# Substitutions in a minibinder against a pyrroline-5-carboxylate reductase domain protein

The target is a pyrroline-5-carboxylate reductase catalytic N-terminal domain-containing protein.

Target sequence: MSFEFEIFSHSPATKPKVGVLGSGDVAKVLAAGFHKHGYPAMLSSRDPTKLAEWVSGDGAGVSAGTFAEAAEFGDVLILAVKGTAAAACLKACGAGLASKVVMDATNPIIDNAPMPPPGGIVPFFKPEGYNSLMEALQAEFADVKFVKAFNTMGNGMMIDPDWGEERGTMMICGNDADAKVMVTTMVQEVGHDVEDFGGAEVAGPLESICQLWCSRGFNMGKWMHAFRLLKKD

Starting binder sequence: MAKTRRERSREKLLRILARYSGEAAREFMRMMARAVLGPDSPAADEDFDPDDPDDIDEFVNLLLDGNLDNLDQALQFFDPDDD

Co-folded model of the target and the binder:
Amino acid sequence: MSFEFEIFSHSPATKPKVGVLGSGDVAKVLAAGFHKHGYPAMLSSRDPTKLAEWVSGDGAGVSAGTFAEAAEFGDVLILAVKGTAAAACLKACGAGLASKVVMDATNPIIDNAPMPPPGGIVPFFKPEGYNSLMEALQAEFADVKFVKAFNTMGNGMMIDPDWGEERGTMMICGNDADAKVMVTTMVQEVGHDVEDFGGAEVAGPLESICQLWCSRGFNMGKWMHAFRLLKKD
Amino acid sequence: MAKTRRERSREKLLRILARYSGEAAREFMRMMARAVLGPDSPAADEDFDPDDPDDIDEFVNLLLDGNLDNLDQALQFFDPDDD
């Protein structure tokens, strides 16, 4: 079958490489999780020598590097630093960031907030002149294809969550249609239904879902939950 | 020897607790007990002394032994740093 041979010679079986920007618990879970699903993955930080123990153990098979190295490595990037560090992290990526698809897993959580948060509501900062963190990042990095994803749940729910016969709904948004298709495929593979809520203007409401998700945990000691979108047609 | 999940969570909890002192540390201990064990747990009302190493060990072990999954979920919001 010559047509099928030519199609396969253009690498339909090759999974995109995942560059994870960050080295906290969310970043580690996502890097190891996509690696488990056959994606080549690199975890990154400002000082990747601090990652040696993790790569030798729980992160076996994942490589480690600087933010710039992860941005060069990845066909798709995951932004998994704290929200106050997001812009600086993206600047440190350098030329490898150009026109990249970036899954934005961040939330605009303030530094040094009173913790545990009063009323169980994790406090947010508001980027000056914007209604959301992702909109502010999109304006600063205009050629980057941001897709909000993974920001509405704790790290323990992100990869292959077990809700029995049901799946939670990963709510995404972003301005680039092809980027959202790529992200949808990857998110479905790691165990979620996906709903596209529209452009970057939806990012503020989606970021606020993080506050709702956390409130049950902080107020009631109940962290093992997800949101499910019920739809007709 | 590689650290276990429990050892890593213990170290993270102790590092975060060390950011607080006095009444702020006491409030942190009560609120974390609520977040990990629930509002009805006796530990959520316990007045642990943050300057007493035995009280610190008791607090930490109660959370680790009580619900390590909940502890890890709560801890991610105190130290989400990429470093």

Every structure and binding effect described here is predicted by computation, not measured.

## Step 1: Glu27→Ala + Arg34→Lys

What happens when binder helix 2 loses an acid and trades one basic residue for another?

Prediction: The pair is computed to be favorable and becomes the parent, the design that further substitutions build on. Glu27 has no lasting target contact, whereas Ala27 rests against target Pro116. Lys34 lies against target Asn219, as the arginine does. A methyl group plausibly suits the nonpolar proline ring, but neither substitution is tested alone.

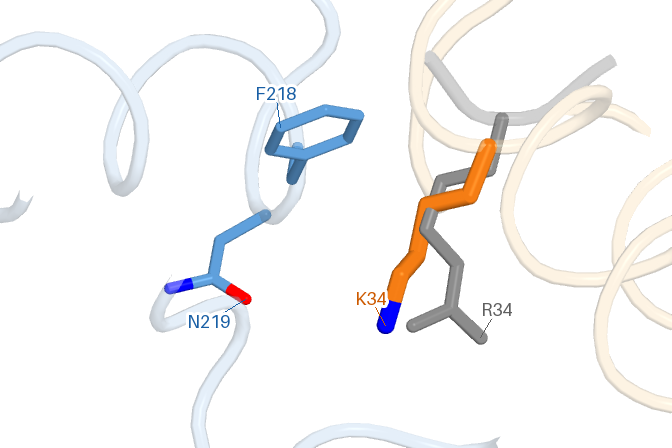
Arg34→Lys beside target Phe218 and Asn219, with the old side chain gray, the new one orange and target residues blue. These views use one predicted model apiece and draw its polar contacts as dashes; the text follows the consensus of the predictions, so the two can differ.

## Step 2: Ala2→Asn + Phe28→Ile

How does the binder fare with an amide near its N-terminus and a branched side chain in helix 2?

Prediction: This is computed to be strongly unfavorable, so the parent stays. Asn2 sits more firmly against target Glu53 than alanine does, and Ile28 meets target Met115 and Pro116, where Phe28 only grazes Met115. However, binder Tyr20 loses target Met115 and binder Ala27 loses target Pro116, which may outweigh the gains.

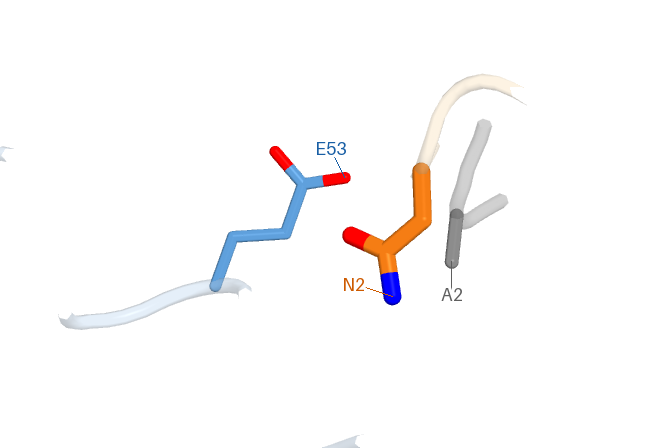
Ala2→Asn beside target Glu53.

## Step 3: Tyr20→Gln + Lys34→Arg

What follows if a binder loop tyrosine becomes glutamine and position 34 returns to arginine?

Prediction: The combination is computed to be very unfavorable and is dropped. Tyr20 hydrogen-bonds to the backbone of target Ala113 and leans on target Met115, while Gln20 holds neither. Arg34 stays with target Asn219, now through a hydrogen bond to its backbone. Losing the aromatic ring is a plausible cause, though not an isolated one.

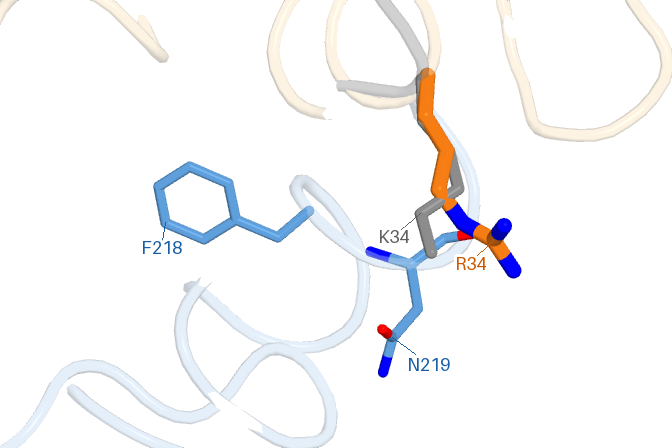
Lys34→Arg near target Phe218 and Asn219.

## Step 4: Phe28→Glu + Asn70→Thr

What is the effect of an acid in binder helix 2 and a threonine in helix 4?

Prediction: Together they are computed to be strongly unfavorable, and the parent is kept. In the parent, Phe28 brushes target Met115, while Asn70 hydrogen-bonds to the backbone of target Gly221 and lies against target Trp223. The variant cannot be placed reliably, so its contacts are unknown. Threonine may be too short to reproduce that bond.

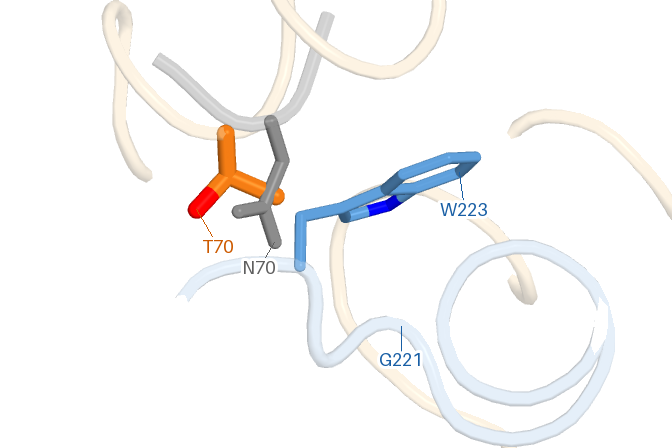
Asn70→Thr with target Gly221 and Trp223.

## Step 5: Gln73→Met

Does it matter if a glutamine in binder helix 4 becomes a nonpolar residue of similar length?

Prediction: Methionine is computed to be favorable and joins the parent. Gln73 touches target Trp223, and Met73 keeps that contact while reaching target Gly154 and Trp213. Its flexible thioether probably suits the tryptophan rings better than an amide does. Binder Lys34 also exchanges its contact with target Asn219 for a hydrogen bond between its backbone and that of target Gly221.

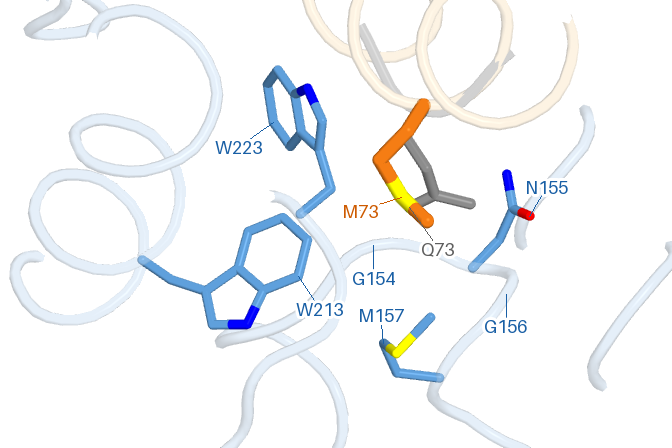
Gln73→Met among target Gly154, Trp213, Trp223 and their neighbors.

## Step 6: Arg8→Lys

What comes of exchanging one positive side chain for another in binder helix 1?

Prediction: The exchange is computed to be neutral, and the parent retains arginine. Neither residue engages the target consistently, which probably explains the indifference.

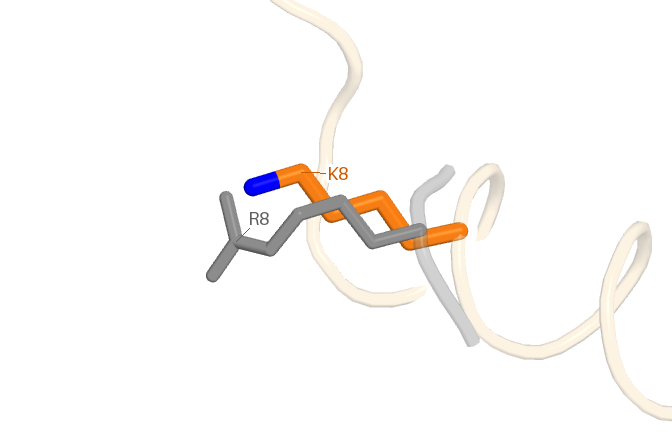
Arg8→Lys, with no target residue near enough to draw.

## Step 7: Pro39→Glu + Ala74→Asn

How does the binder respond to polar replacements in a loop and in helix 4?

Prediction: They are computed to be highly unfavorable and are discarded. The parent sets Pro39 against target Met220 and Ala74 against target Trp223, but the variant yields no trustworthy bound arrangement. Either polar group could be a poor match for these largely nonpolar partners.

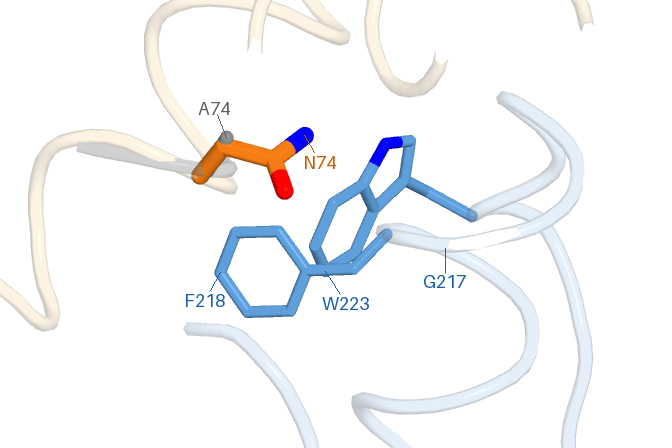
Ala74→Asn, laid onto the parent's pose, with target Gly217, Phe218 and Trp223.

## Step 8: Ala35→Val

What does a little more nonpolar bulk do at this position in binder helix 2?

Prediction: Valine is computed to be strongly unfavorable, so alanine stays. Both residues touch target Phe218 and hydrogen-bond through their backbone to target Trp223. Elsewhere, binder Arg8 gains a salt bridge to target Asp58 and binder Met73 reaches target Gly156 and Met157, but binder Tyr20 leaves target Pro114, Met115 and Pro116. The added bulk may nudge the binder away from that loop.

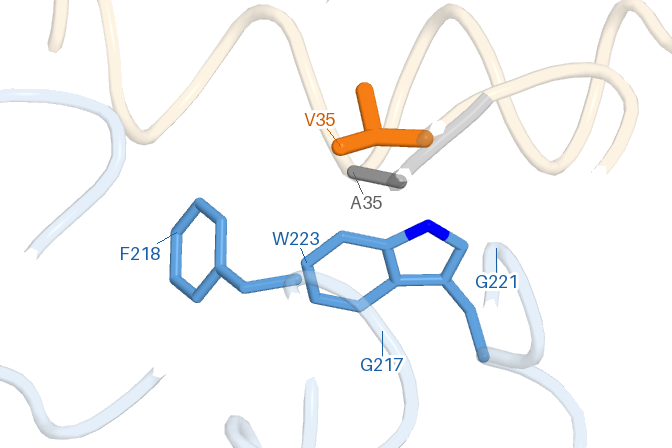
Ala35→Val with target Gly217, Phe218, Gly221 and Trp223.

## Step 9: Ala35→Arg + Ala74→Ile

What if two binder alanines grow at once, one charged and one nonpolar?

Prediction: The result is computed to be very unfavorable, leaving the parent unchanged. The alanines sit against target Phe218 and Trp223, respectively, and their replacements give no dependable model of the complex. Crowding against those rings is a reasonable guess.

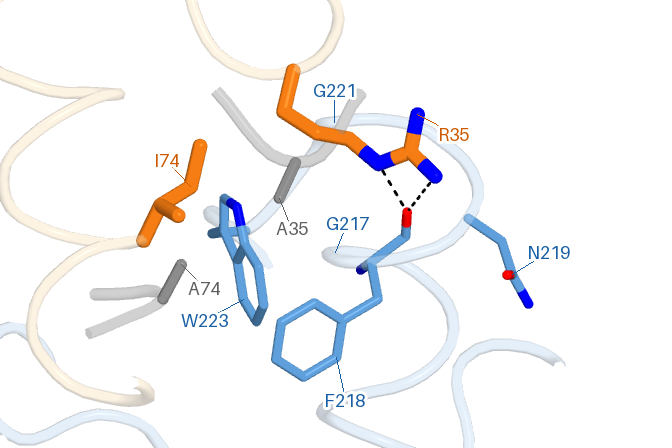
Ala35→Arg + Ala74→Ile near target Phe218, Asn219 and Trp223.

## Step 10: Phe28→Leu + Phe77→Asp

How do leucine and aspartate perform in place of two binder phenylalanines?

Prediction: This pair is computed to be strongly unfavorable and is not kept. Phe77 nestles among target Trp213, Cys214, Phe218 and Trp223, whereas Asp77 only skims target Asp25 and Val26 as the binder shifts. Leu28 keeps target Pro116 and adds Met115, but binder Tyr20 loses that loop. The cost of burying a charge among aromatic rings may drive the shift.

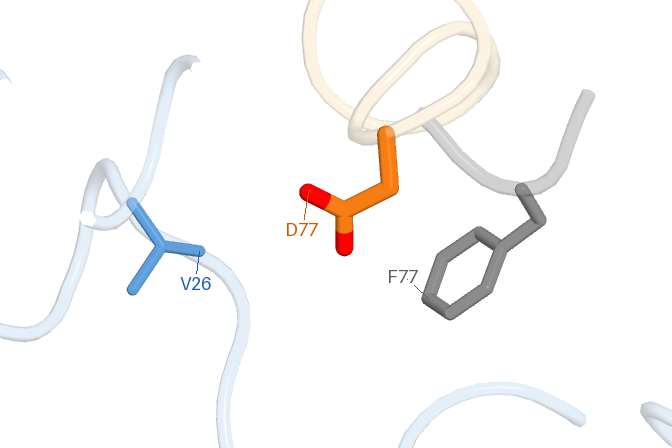
Phe77→Asp near target Val26, with the parent laid onto the new pose.

## Step 11: Ala35→Gln + Pro80→Asn

What do amide side chains bring to helix 2 and the binder's tail?

Prediction: Their effect is computed to be highly unfavorable, and the parent stands. Ala35 adjoins target Phe218, and the backbone of Pro80 hydrogen-bonds to target Lys82. The variant's placement is too uncertain to compare, although the outcome fits a shortage of room at position 35.

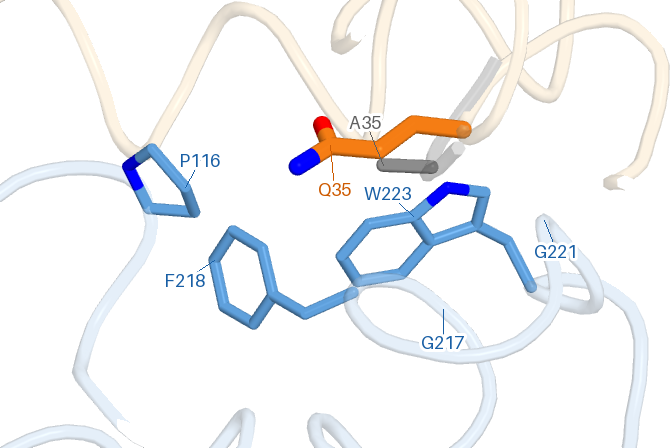
Ala35→Gln with target Pro116, Phe218 and Trp223.

## Step 12: Phe77→Asn

What happens when binder position 77 alone becomes polar but uncharged?

Prediction: Asparagine is computed to be strongly unfavorable and is set aside. It retains none of phenylalanine's contacts with target Trp213, Cys214, Phe218 and Trp223. Binder Phe28 and Met32 pick up target Met115, while binder Tyr20 loses its hold on that loop. This single substitution suggests that position 77 needs nonpolar bulk.

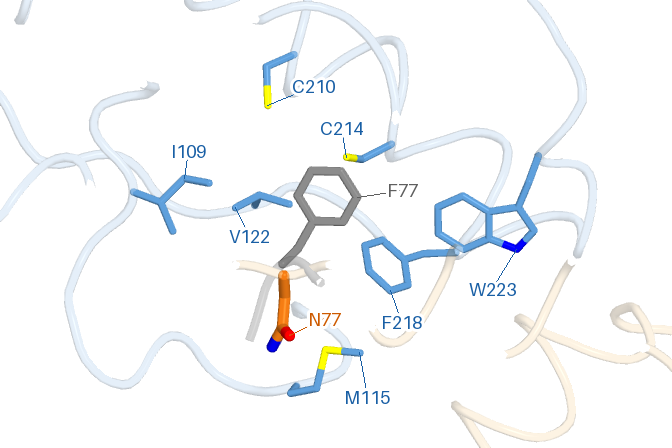
Phe77→Asn among target Ile109, Cys214, Phe218, Trp223 and nearby residues.

## Step 13: Ala27→Asp

How does a short acid compare with alanine in binder helix 2?

Prediction: The acid is computed to be very unfavorable, so the parent keeps Ala27. Both touch target Pro116, but with aspartate, binder Tyr20 loses target Pro114 and Pro116, and binder Ala24 loses target Met115. A carboxylate prefers water and may unsettle this nonpolar patch.

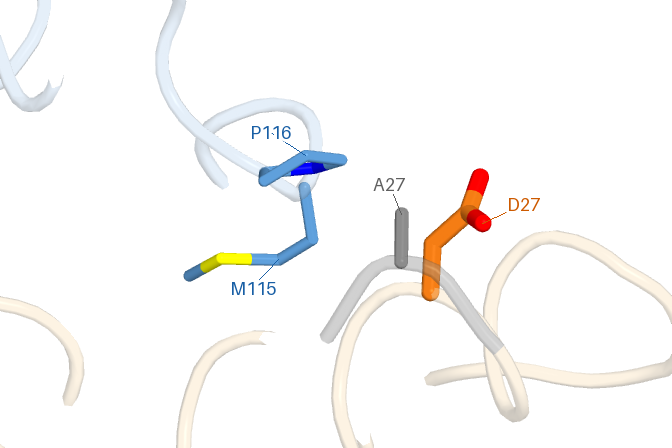
Ala27→Asp beside target Met115 and Pro116.

## Step 14: Phe28→Tyr + Asp83→Leu

What results from adding a hydroxyl in helix 2 and making the binder's last side chain nonpolar?

Prediction: The two are computed to be strongly unfavorable and are not carried forward. The ring at 28 moves from target Pro116 to Met115, and Leu83 gives up aspartate's light contacts around target Ser23 and Arg46. Binder Tyr20 and Ala24 again lose contacts along target Pro114 to Pro116. Either substitution could be responsible.

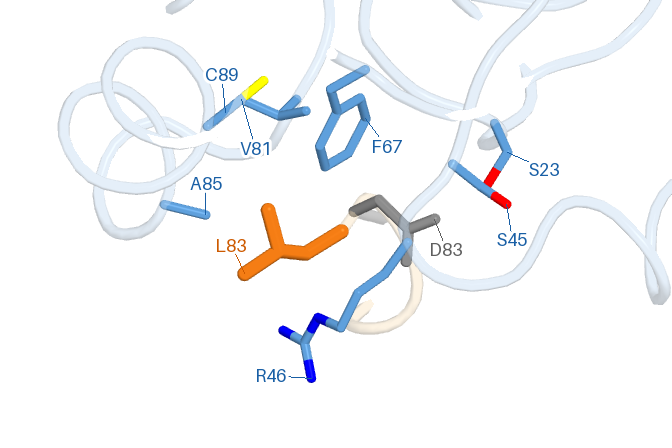
Asp83→Leu near target Ser23, Arg46, Phe67 and Val81.

## Step 15: Phe78→Leu + Asp83→Asn

Does a smaller nonpolar residue in binder helix 4, paired with an amide in the tail, change anything?

Prediction: The pair is computed to be about neutral, and the parent remains. Leu78 covers target Pro117 and Phe218 as phenylalanine does, suggesting that a ring is optional here. Asn83 replaces glancing contacts with a hydrogen bond from its backbone to target Ser23, without evident net benefit.

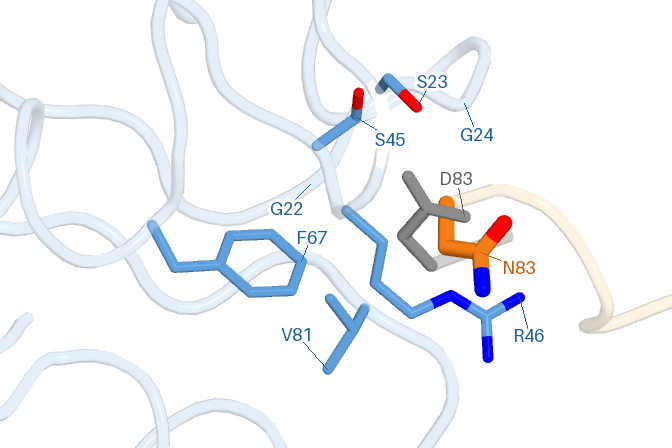
Asp83→Asn with target Gly22, Ser23, Gly24 and Arg46.

## Step 16: Ala2→Gly + Lys3→Tyr

What do glycine and tyrosine do at the binder's N-terminus?

Prediction: They are computed to be neutral and are not adopted. Gly2 loses alanine's faint touch on target Glu53, and neither lysine nor tyrosine at position 3 finds a stable partner. This end appears to contribute little.

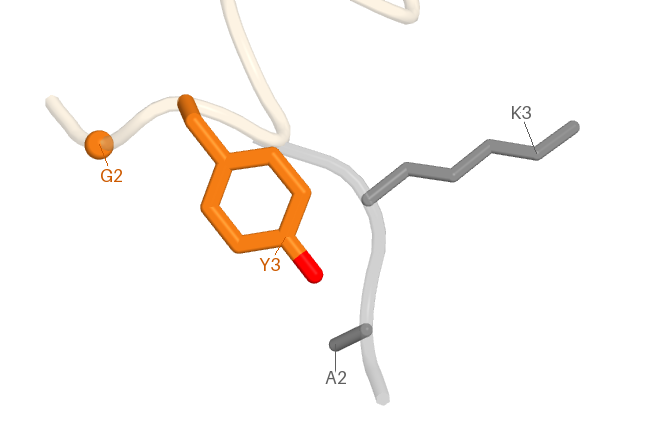
Ala2→Gly + Lys3→Tyr, with the parent laid onto the new pose and no target residue close enough to draw.

## Step 17: Phe77→Ile + Phe78→Leu

What if two adjacent aromatic residues in binder helix 4 both become aliphatic?

Prediction: This change is computed to be favorable and gives the new parent. Ile77 keeps target Cys214, Phe218 and Trp223 but not Trp213, and Leu78 keeps target Pro117 and Phe218. Binder Asp82 gains a salt bridge with target Lys82, although binder Asp81 nears the like-charged target Asp25 and binder Gln76 loses its hydrogen bond to the backbone of target Asn155. These mixed changes do not clearly explain the gain, and neither substitution is isolated.

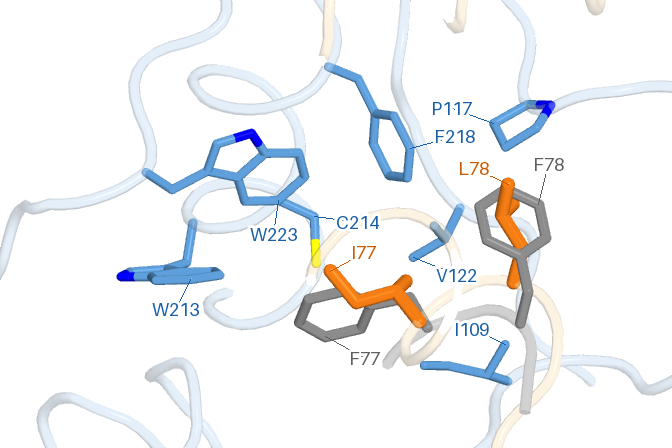
Phe77→Ile + Phe78→Leu among target Pro117, Trp213, Cys214, Phe218 and Trp223.

## Step 18: Ala74→Ile

How does isoleucine fare at binder position 74 as the only substitution?

Prediction: It is computed to be strongly unfavorable, and the parent is retained. Ile74 adds target Phe218 to alanine's contact with target Trp223. Binder Ile16, Phe28 and Leu78 gain target Met115, but binder Ala24 loses it and binder Tyr20 leaves target Pro114 and Pro116. As at position 35, a larger side chain may alter how the whole binder sits.

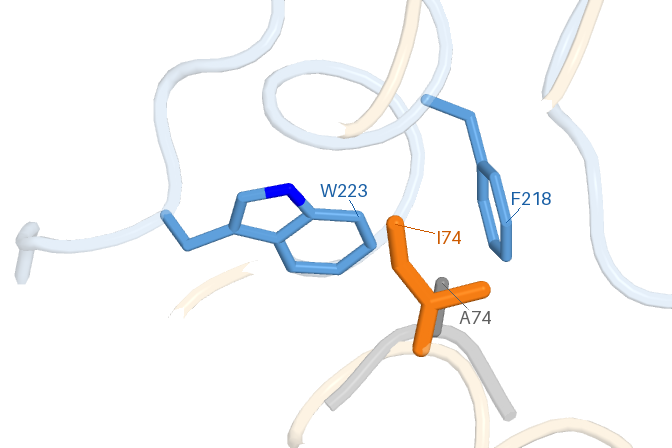
Ala74→Ile against target Phe218 and Trp223.

## The resulting design: Glu27→Ala + Arg34→Lys + Gln73→Met + Phe77→Ile + Phe78→Leu

The best design comes from step 17. It is computed to be far more favorable than the start, with a confidently predicted interface.

Final binder sequence: MAKTRRERSREKLLRILARYSGEAARAFMRMMAKAVLGPDSPAADEDFDPDDPDDIDEFVNLLLDGNLDNLDMALQILDPDDD

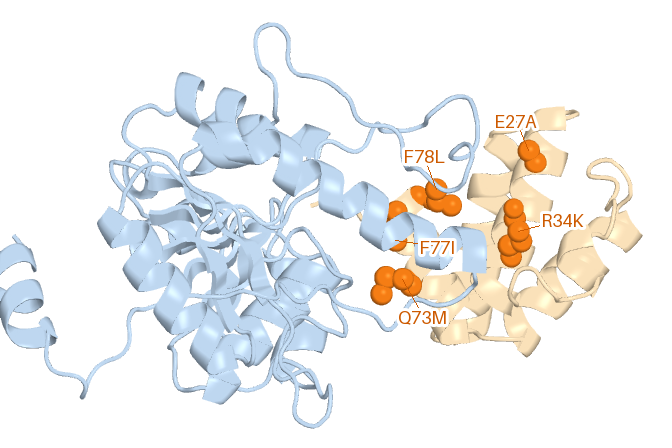
The whole final complex, with the target pale blue, the binder pale orange and side chains that differ from the start as orange spheres.

The predictions favor nonpolar side chains against target Trp213, Cys214, Phe218 and Trp223: methionine at binder position 73, and isoleucine with leucine at 77 and 78. Beside them, binder positions 35 and 74 do best as alanine. A second patch, target Pro114 to Pro117, is covered by binder Tyr20, Ala24, Phe28 and Met31. Binder Asn70 adds a hydrogen bond to the backbone of target Gly221, and the acidic tail reaches target Ser23, Arg46 and Lys82, though no step isolates their worth.

The predictions argue against a polar residue at binder position 77, an acid at 27 and extra bulk at 35 or 74. They also favor keeping binder Tyr20 on the target's proline-rich loop, since designs that loosen it fare poorly even when they gain contacts elsewhere.